# Nanobody design against a bacterial ferredoxin

The target was a bacterial ferredoxin.

Target sequence: MSDLCTISFPATDYPPLTLQPHQNLSEHLTIQNSPVLFGCRTGICGTCLVEVFGEISPPQLDEQEMLETLAPQQPNARLACQLNCTKNIEIRRLEK

Starting nanobody (VHH), numbered sequentially along the chain: QVQLQESGGGLVQPGGSLRLSCAASGSISSIDNLGWYRQAPGKQRELVAAIFRNGLIKYADSVKGRFTISRDNAKNTVYLQMNSLKPEDTAVYYCTAVDLSLYEMYWGQGTQVTVSS

Predicted structure:
């Protein structure tokens, strides 16, 4: 049985989602099934900014530039559309 | 909350130019970015350009070098200067605003741009 990746949304009414390893979140998360807001889904608009907890690969250089602009002192901030699911993670909205 | 009103669309020949304007009003002090999306018939909506609170600007690859986004903070207006227009740029253009503190995305009603001989 393949290792599945579960994405949970604590403190919300959204049920967890289960993806295959390495699936891109942009292709599976929507505004109907998650607390995540989506615009371009390509990493250049910053609309999908969230907090992520759990094991996940670090952001690439283009994403780092956006994170430094949008959330410079937030170590768990990520662009949800740039994430690939490899381990179970929690996603929640950034509090400002 | 936030109201967005686009203007400046129209019919233009290939190689021509247009300037779109978008006036923002309402609760705009917390807006994280302003931008433009477009949707051509039968296609999915796509980002054209975004300008962020700190002045960072991002463009879709298909418009880099031809389109310029800018804003006038005193007028709460964002602009899209479109040069060297091509038939592929034909679409309804939507002004957008994103408030990440509220997790809200606001859209204007759209303005038609048609590039045709």
């Amino acid at each position: 049985m393949s290792d599945l990746c579960t994405i949970s949304f604590p403190a919300t009414d959204y049920p967890p989602l289960t993806l295959q390893p390495h699936q891109n979140l942009s292709e599976h998360l929507t505004i109907q099934n998650s607390p995540v807001l989506f615009g371009c889904r390509t990493g250049i608009c910053g609309t999908c900014l969230v907090e992520v907890f759990g094991e996940i690969s670090p952001p690439q250089l283009d994403e780092q530039e956006m994170l430094e602009t949008l959330a410079p002192q937030q170590p768990n901030a990520r662009l949800a559309c740039q994430l690939n699911c490899t381990k179970n993670i929690e996603i929640r909205r950034l509090e400002k | 909350q936030v109201q967005l009103q686009e203007s400046g669309g129209g019919l233009v020949q290939p190689g021509g130019s247009l300037r779109l304007s978008c006036a923002a009003s309402g609760s705009i002090s917390s807006i994280d970015n302003l931008g433009w999306y477009r949707q051509a018939p039968g296609k999915q909506r796509e980002l054209v350009a975004a300008i962020f609170r700190n002045g960072l600007i991002k463009y879709a690859d298909s418009v880099k070098g031809r389109f310029t986004i800018s804003r006038d903070n005193a007028k709460n207006t964002v602009y899209l200067q479109m040069n060297s227009l091509k038939p592929e740029d034909t679409a309804v253009y939507y002004c957008t605003a994103v408030d990440l503190s509220l997790y809200e995305m606001y859209w204007g009603q759209g303005t038609q741009v048609t590039v045709s001989s």

All structures here, and all gains, losses and ties in binding, were computed rather than measured.

1. The binder with p.Leu100Phe was predicted to be a comparable hit to the running best, the starting design. In CDR3, Leu100 had rested against the target's Thr47 and Leu49, and the larger phenylalanine ring covered both and reached Gly46 as well. Nearby, the binder's Tyr103 picked up the target's Leu37, but its Val98 lost the target's Thr47 and its Met105 lost Leu37 and Gly39. The gains and losses may have cancelled, and the mutation was not kept.

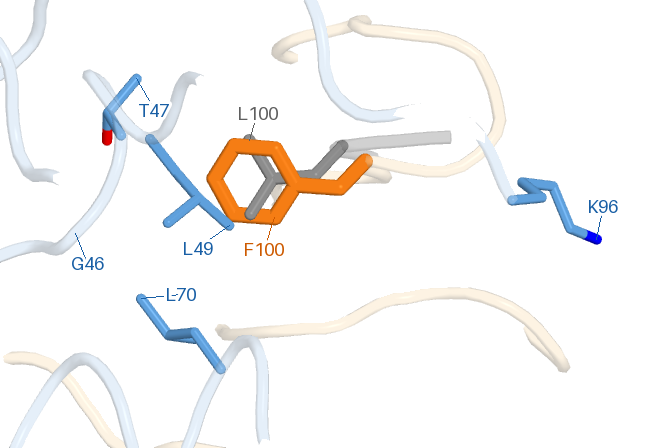
The p.Leu100Phe site with target Gly46, Thr47 and Leu49, showing the old side chain in gray, the new one in orange and target residues in blue. The close-ups each come from a single predicted structure, whose polar contacts are dashed; the discussion ignores those that don't recur across predictions.

2. The p.Asn54Asp mutant and the running best were predicted to bind about equally. Asn54, in CDR2, had leaned on Thr69 in a target helix. Aspartate, similar in shape but negatively charged, kept that contact and added a hydrogen bond to the threonine. An exposed hydrogen bond often gains little because it replaces bonds to water, which could explain the tie. The starting design stayed in place.

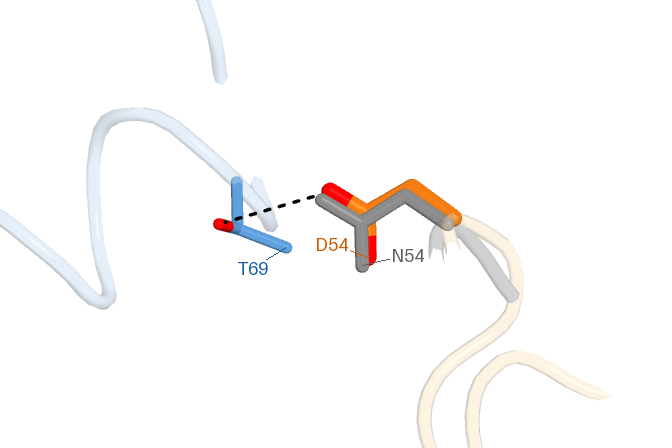
The p.Asn54Asp site beside target Thr69.

3. The mutation p.Lys58Tyr was computed to destabilize the complex severely. Lys58, in CDR2, had laid its hydrocarbon stem against the target's Ile44 and Met66 and formed a salt bridge with Glu65. The mutant could not be placed reliably on the target, so there were no new contacts to compare. Tyrosine both removes the charge and puts a rigid ring where a flexible chain had been, and this mutant could not separate those effects. It was discarded.

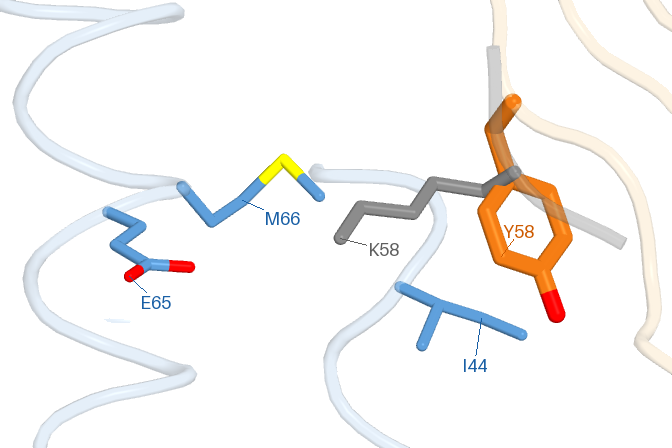
The p.Lys58Tyr site with target Ile44, Glu65 and Met66.

4. The binder with p.Asn33Ile was a stronger predicted hit than the running best. Asn33, in CDR1, had hydrogen-bonded to the backbone of the target's Cys45. Isoleucine gave up that bond and settled against the target's Gly46 and Leu70. Elsewhere, the binder's Tyr103 gained the target's Leu37, while its Leu100 lost Thr47 and its Met105 lost Leu37 and Gly39. A glycine leaves room for close approach and a leucine offers a greasy surface, so a nonpolar side chain plausibly suited this spot better than an amide. This mutant became the running best.

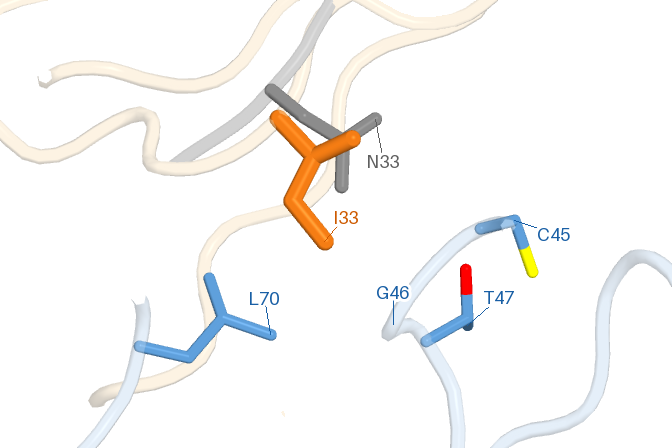
The p.Asn33Ile site with target Cys45, Gly46, Thr47 and Leu70.

5. Set against the running best, now carrying Ile33, the p.Arg53Tyr mutant was expected to bind about the same. Arg53, in CDR2, had made no lasting contact with the target, whereas tyrosine formed a hydrogen bond to the backbone of the target's Thr69. As at position 54, an added bond to this threonine brought no clear benefit, perhaps because it lay at the wet edge of the interface. Arg53 was retained.

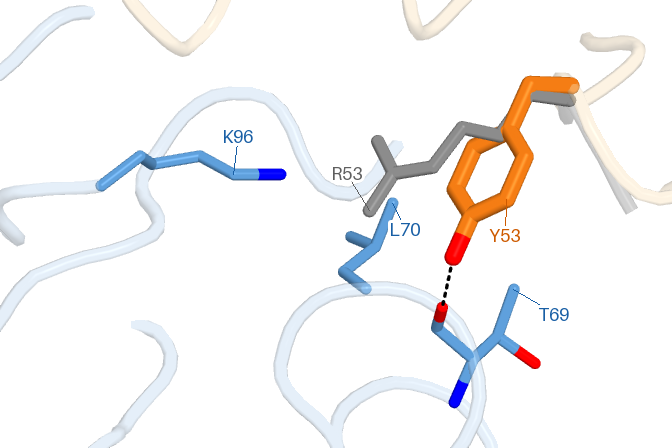
The p.Arg53Tyr site with target Thr69, Leu70 and Lys96.

6. In the model, p.Lys58Thr left the stability of the complex essentially unchanged. The short threonine lost the lysine's salt bridge to the target's Glu65 and its contact with Met66, but stayed against Ile44 and hydrogen-bonded to that residue's backbone. The salt bridge was therefore apparently replaceable, which suggested that the earlier tyrosine had suffered more from its bulk or shape than from the missing charge. The running best kept Lys58.

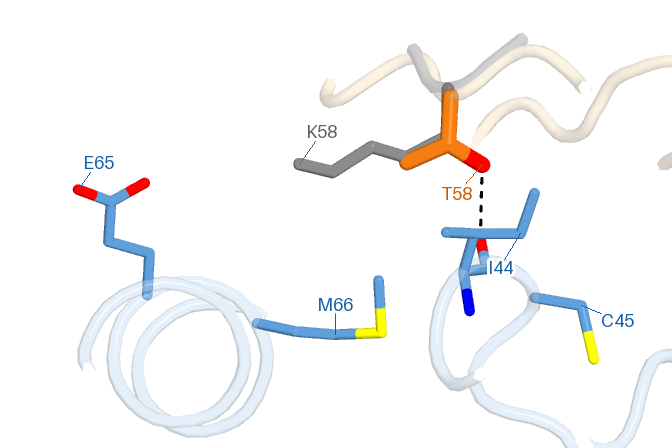
The p.Lys58Thr site with target Ile44, Cys45, Glu65 and Met66.

7. The binder with p.Phe52Lys was predicted to be on a par with the running best. Phe52, in CDR2, had covered the target's Cys45, Met66, Thr69 and Leu70. Lysine touched the same residues and added a hydrogen bond to the backbone of Ile44, while the binder's Ala50 came into contact with the target's Cys45. The long methylene chain of lysine probably stood in for the ring on this largely nonpolar patch, with the amine finding a polar partner. The mutation was not carried forward.

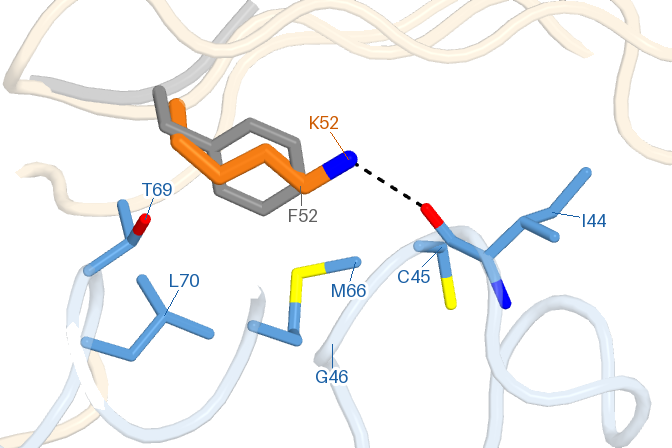
The p.Phe52Lys site with target Ile44, Cys45, Met66, Thr69 and Leu70.

8. The double mutant with p.Arg53Gln and p.Tyr103Phe was predicted to bind more weakly than the running best. Binder position 53 made no steady contact as either arginine or glutamine. In CDR3, Tyr103 had lain against the target's Leu37 and Arg93 and hydrogen-bonded to the backbone of Leu49 and Leu94. Phenylalanine preserved the ring contacts but, lacking the hydroxyl, lost the bonds, and the binder's Met105 regained the target's Gly39. The missing hydroxyl was the likelier cause, although neither mutation was tested alone. Both were dropped.

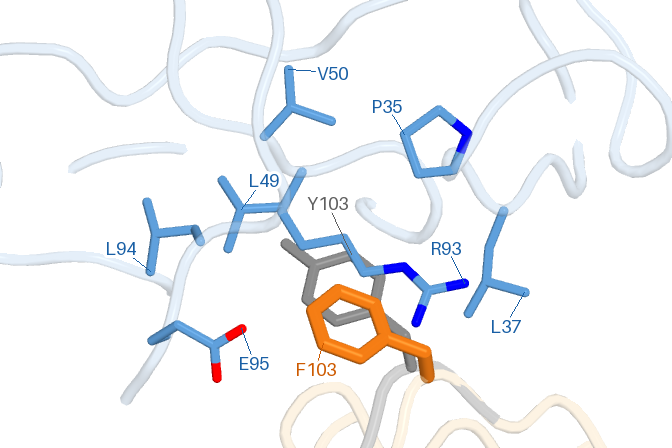
The p.Tyr103Phe site with target Leu37, Leu49, Arg93 and Leu94.

9. The computed effect of p.Ser101Tyr on the complex was close to neutral. Ser101, in CDR3, had only grazed the target's Lys96, while tyrosine spread along Leu94, Glu95 and Lys96 at the target's C-terminus. The binder's Leu100 recovered the target's Thr47, but its Ile33 lost Leu70. Extra contact with a charged and possibly mobile chain end may have been worth little, or the loss at Ile33 may have offset it. Ser101 stayed.

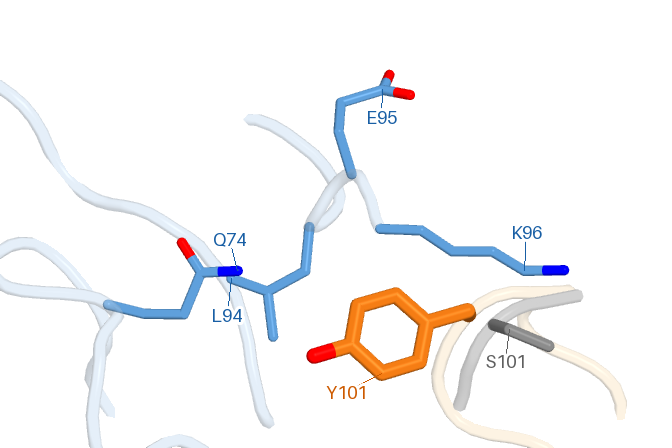
The p.Ser101Tyr site with target Leu94, Glu95 and Lys96.

10. The binder with p.Tyr103Gly was a weaker predicted hit than the running best. Without a side chain, position 103 lost its hydrogen bonds to the backbone of the target's Leu49 and Leu94 and only brushed Leu37 and Arg93. The binder's Leu100 regained the target's Thr47, evidently too little to compensate. This single mutation showed that the tyrosine mattered in the model, presumably through its fit and its hydrogen bonds, though glycine may also have loosened the loop. It was rejected.

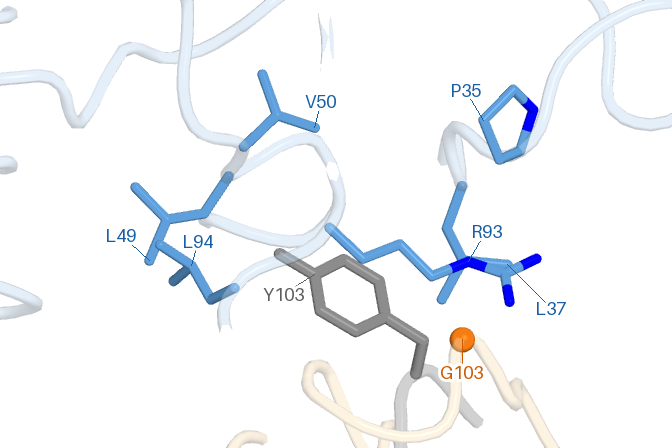
The p.Tyr103Gly site with target Leu37, Leu49, Arg93 and Leu94.

11. Compared with the running best, the p.Tyr103Arg mutant was expected to bind far more weakly. Arginine still reached the target's Leu37 and Arg93, but it lost the tyrosine's backbone hydrogen bonds and brought a positive charge close to that of Arg93. Farther away, the binder's Ile33 lost the target's Leu70 and its Phe52 lost Thr69, although its Leu100 gained Thr47. Charge repulsion on top of the lost bonds would explain why arginine fared worse than having no side chain at all. Tyr103 was retained.

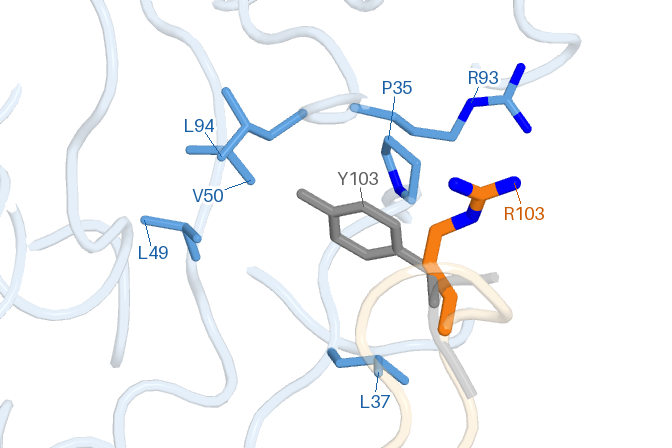
The p.Tyr103Arg site with target Leu37, Leu49, Arg93 and Leu94.

12. Together, p.Asn54Asp and p.Tyr59Arg left the modelled complex about as stable as that of the running best. Asp54 again kept the asparagine's contact with the target's Thr69 and added a hydrogen bond to it. Position 59, also in CDR2, only skimmed the target's Ile44, whether it held tyrosine or arginine. The tie agreed with the earlier result for aspartate alone and suggested that position 59 contributed little. Neither mutation was kept.

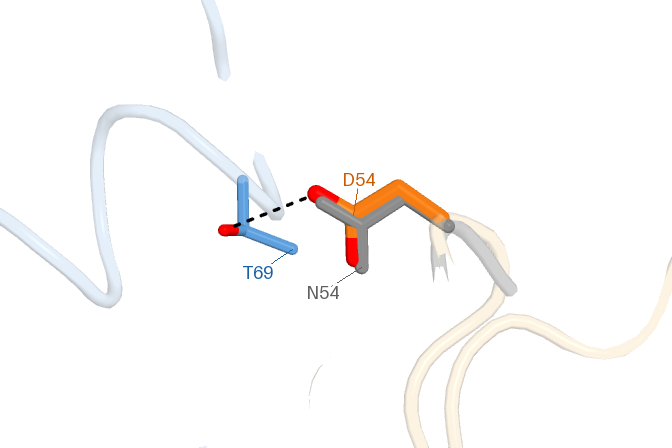
The p.Asn54Asp site of the double mutant beside target Thr69.

13. The binder with p.Leu102Ile was computed to be a comparable hit to the running best. This CDR3 position made only glancing contact with the target's Arg93, both before and after the mutation. Exchanging one nonpolar isomer for another so far from the target's surface probably gave the interface little to respond to. The running best was unchanged.

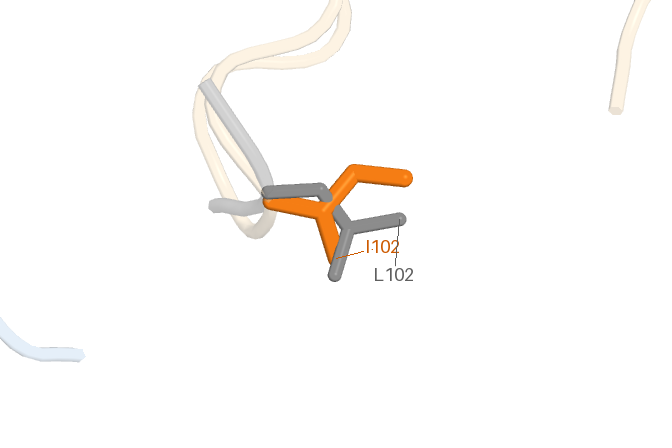
The p.Leu102Ile site, with no target residue near enough to be drawn.

14. The mutant carrying p.Ile33Leu and p.Leu102Tyr was predicted to bind less tightly than the running best. Ile33 had sat against the target's Gly46 and Leu70, whereas leucine lost both and made only faint contact with Cys45 and Thr47. Tyr102 remained as marginal to the target's Arg93 as Leu102 had been, and the binder's Leu100 regained the target's Thr47. The contacts pointed to position 33, where isoleucine's branch near the backbone may have fitted better, but a cost from Tyr102 could not be excluded. Both mutations were dropped.

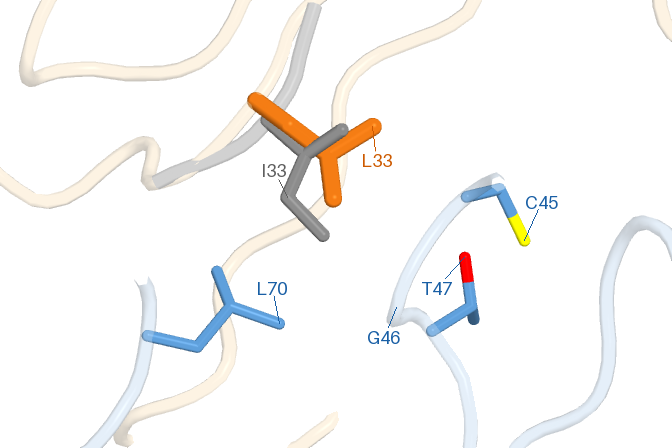
The p.Ile33Leu site with target Cys45, Gly46, Thr47 and Leu70.

15. The pair p.Asn54Ser and p.Leu100Phe was predicted to stabilize the complex relative to the running best. The smaller Ser54 all but gave up the asparagine's contact with the target's Thr69. Leu100 had touched only the target's Leu49 in this background, while Phe100 spanned Thr47 and Leu49, and the binder's Met105 also reached Thr47. Better coverage of that surface was a plausible explanation. However, p.Leu100Phe alone had been neutral in the starting design, so the gain could have depended on Ser54, on the presence of Ile33, or on both. This mutant became the running best.

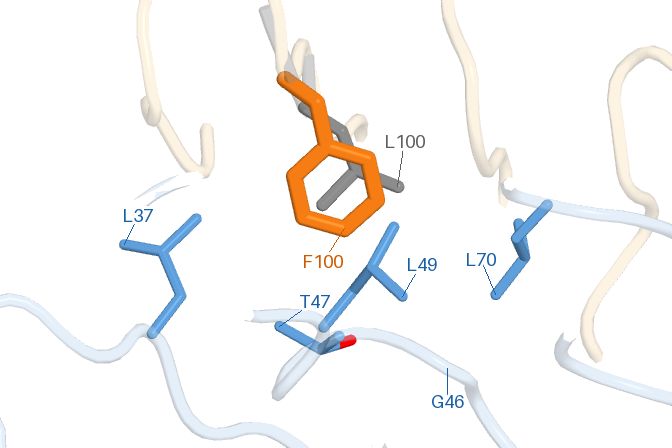
The p.Leu100Phe site of the double mutant with target Gly46, Thr47 and Leu49.

16. The binder with p.Phe100Val and p.Tyr103Ile was a far weaker predicted hit than the running best. Phe100 had covered the target's Thr47 and Leu49, and Tyr103 had contacted Leu37, Arg93 and Leu94 while bonding to the backbone of Leu49 and Leu94. With both rings replaced by shorter, branched side chains, the model found no dependable binding arrangement. CDR3 had probably lost much of its grip, although the damage could not be divided between the mutations. Neither was kept.

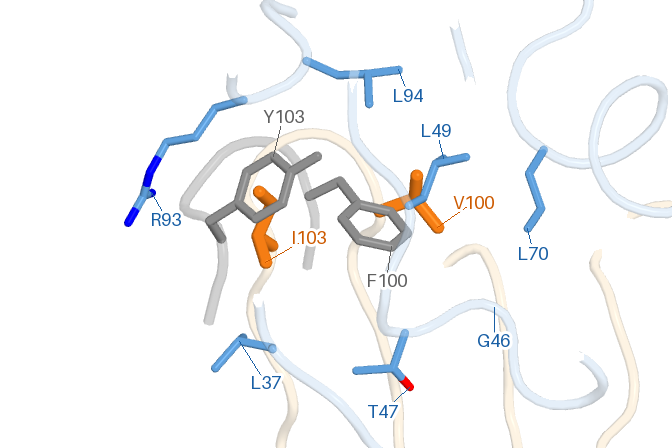
The p.Phe100Val and p.Tyr103Ile sites with target Leu37, Thr47, Leu49, Arg93 and Leu94.

The best design overall was mutant 15, which carried p.Asn33Ile, p.Asn54Ser and p.Leu100Phe. It was predicted to bind far better than the starting design, with moderate confidence in the modelled interface.

Final sequence: QVQLQESGGGLVQPGGSLRLSCAASGSISSIDILGWYRQAPGKQRELVAAIFRSGLIKYADSVKGRFTISRDNAKNTVYLQMNSLKPEDTAVYYCTAVDFSLYEMYWGQGTQVTVSS

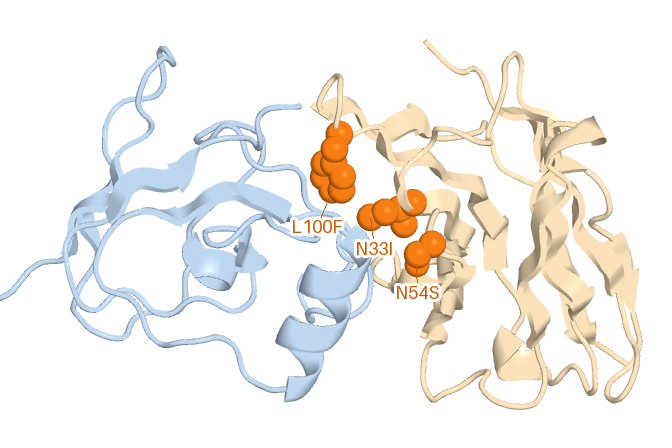
The final complex, with the target in pale blue, the binder in pale orange and the side chains that differ from the start as orange spheres.

The predictions favored a binder that combined close nonpolar contact with hydrogen bonds to the target's backbone. The clearest preference was for tyrosine at binder position 103, with its ring against the target's Leu37 and Arg93 and its hydroxyl presumably supplying the bonds to Leu49 and Leu94. Every mutant that replaced it fared worse. Isoleucine was favored at binder position 33, facing the target's Gly46 and Leu70. Phenylalanine at binder position 100 covered the target's Thr47 and Leu49, but was favored only in the company of Ile33 and Ser54.

Binder position 52 covered the target's Cys45, Met66, Thr69 and Leu70 with either a ring or a long lysine chain, and position 58 accepted lysine or threonine. The binder's framework residues Tyr37 and Leu47 met the target loop from Gly39 to Cys45, and its Leu56 met Thr69, but none of these was varied. Extra hydrogen bonds to the target's Thr69 and extra contact with its C-terminus earned no clear gain. The predictions argued most strongly against tyrosine at binder position 58, a positive charge at position 103 beside the target's Arg93, and removing the rings at positions 100 and 103 together.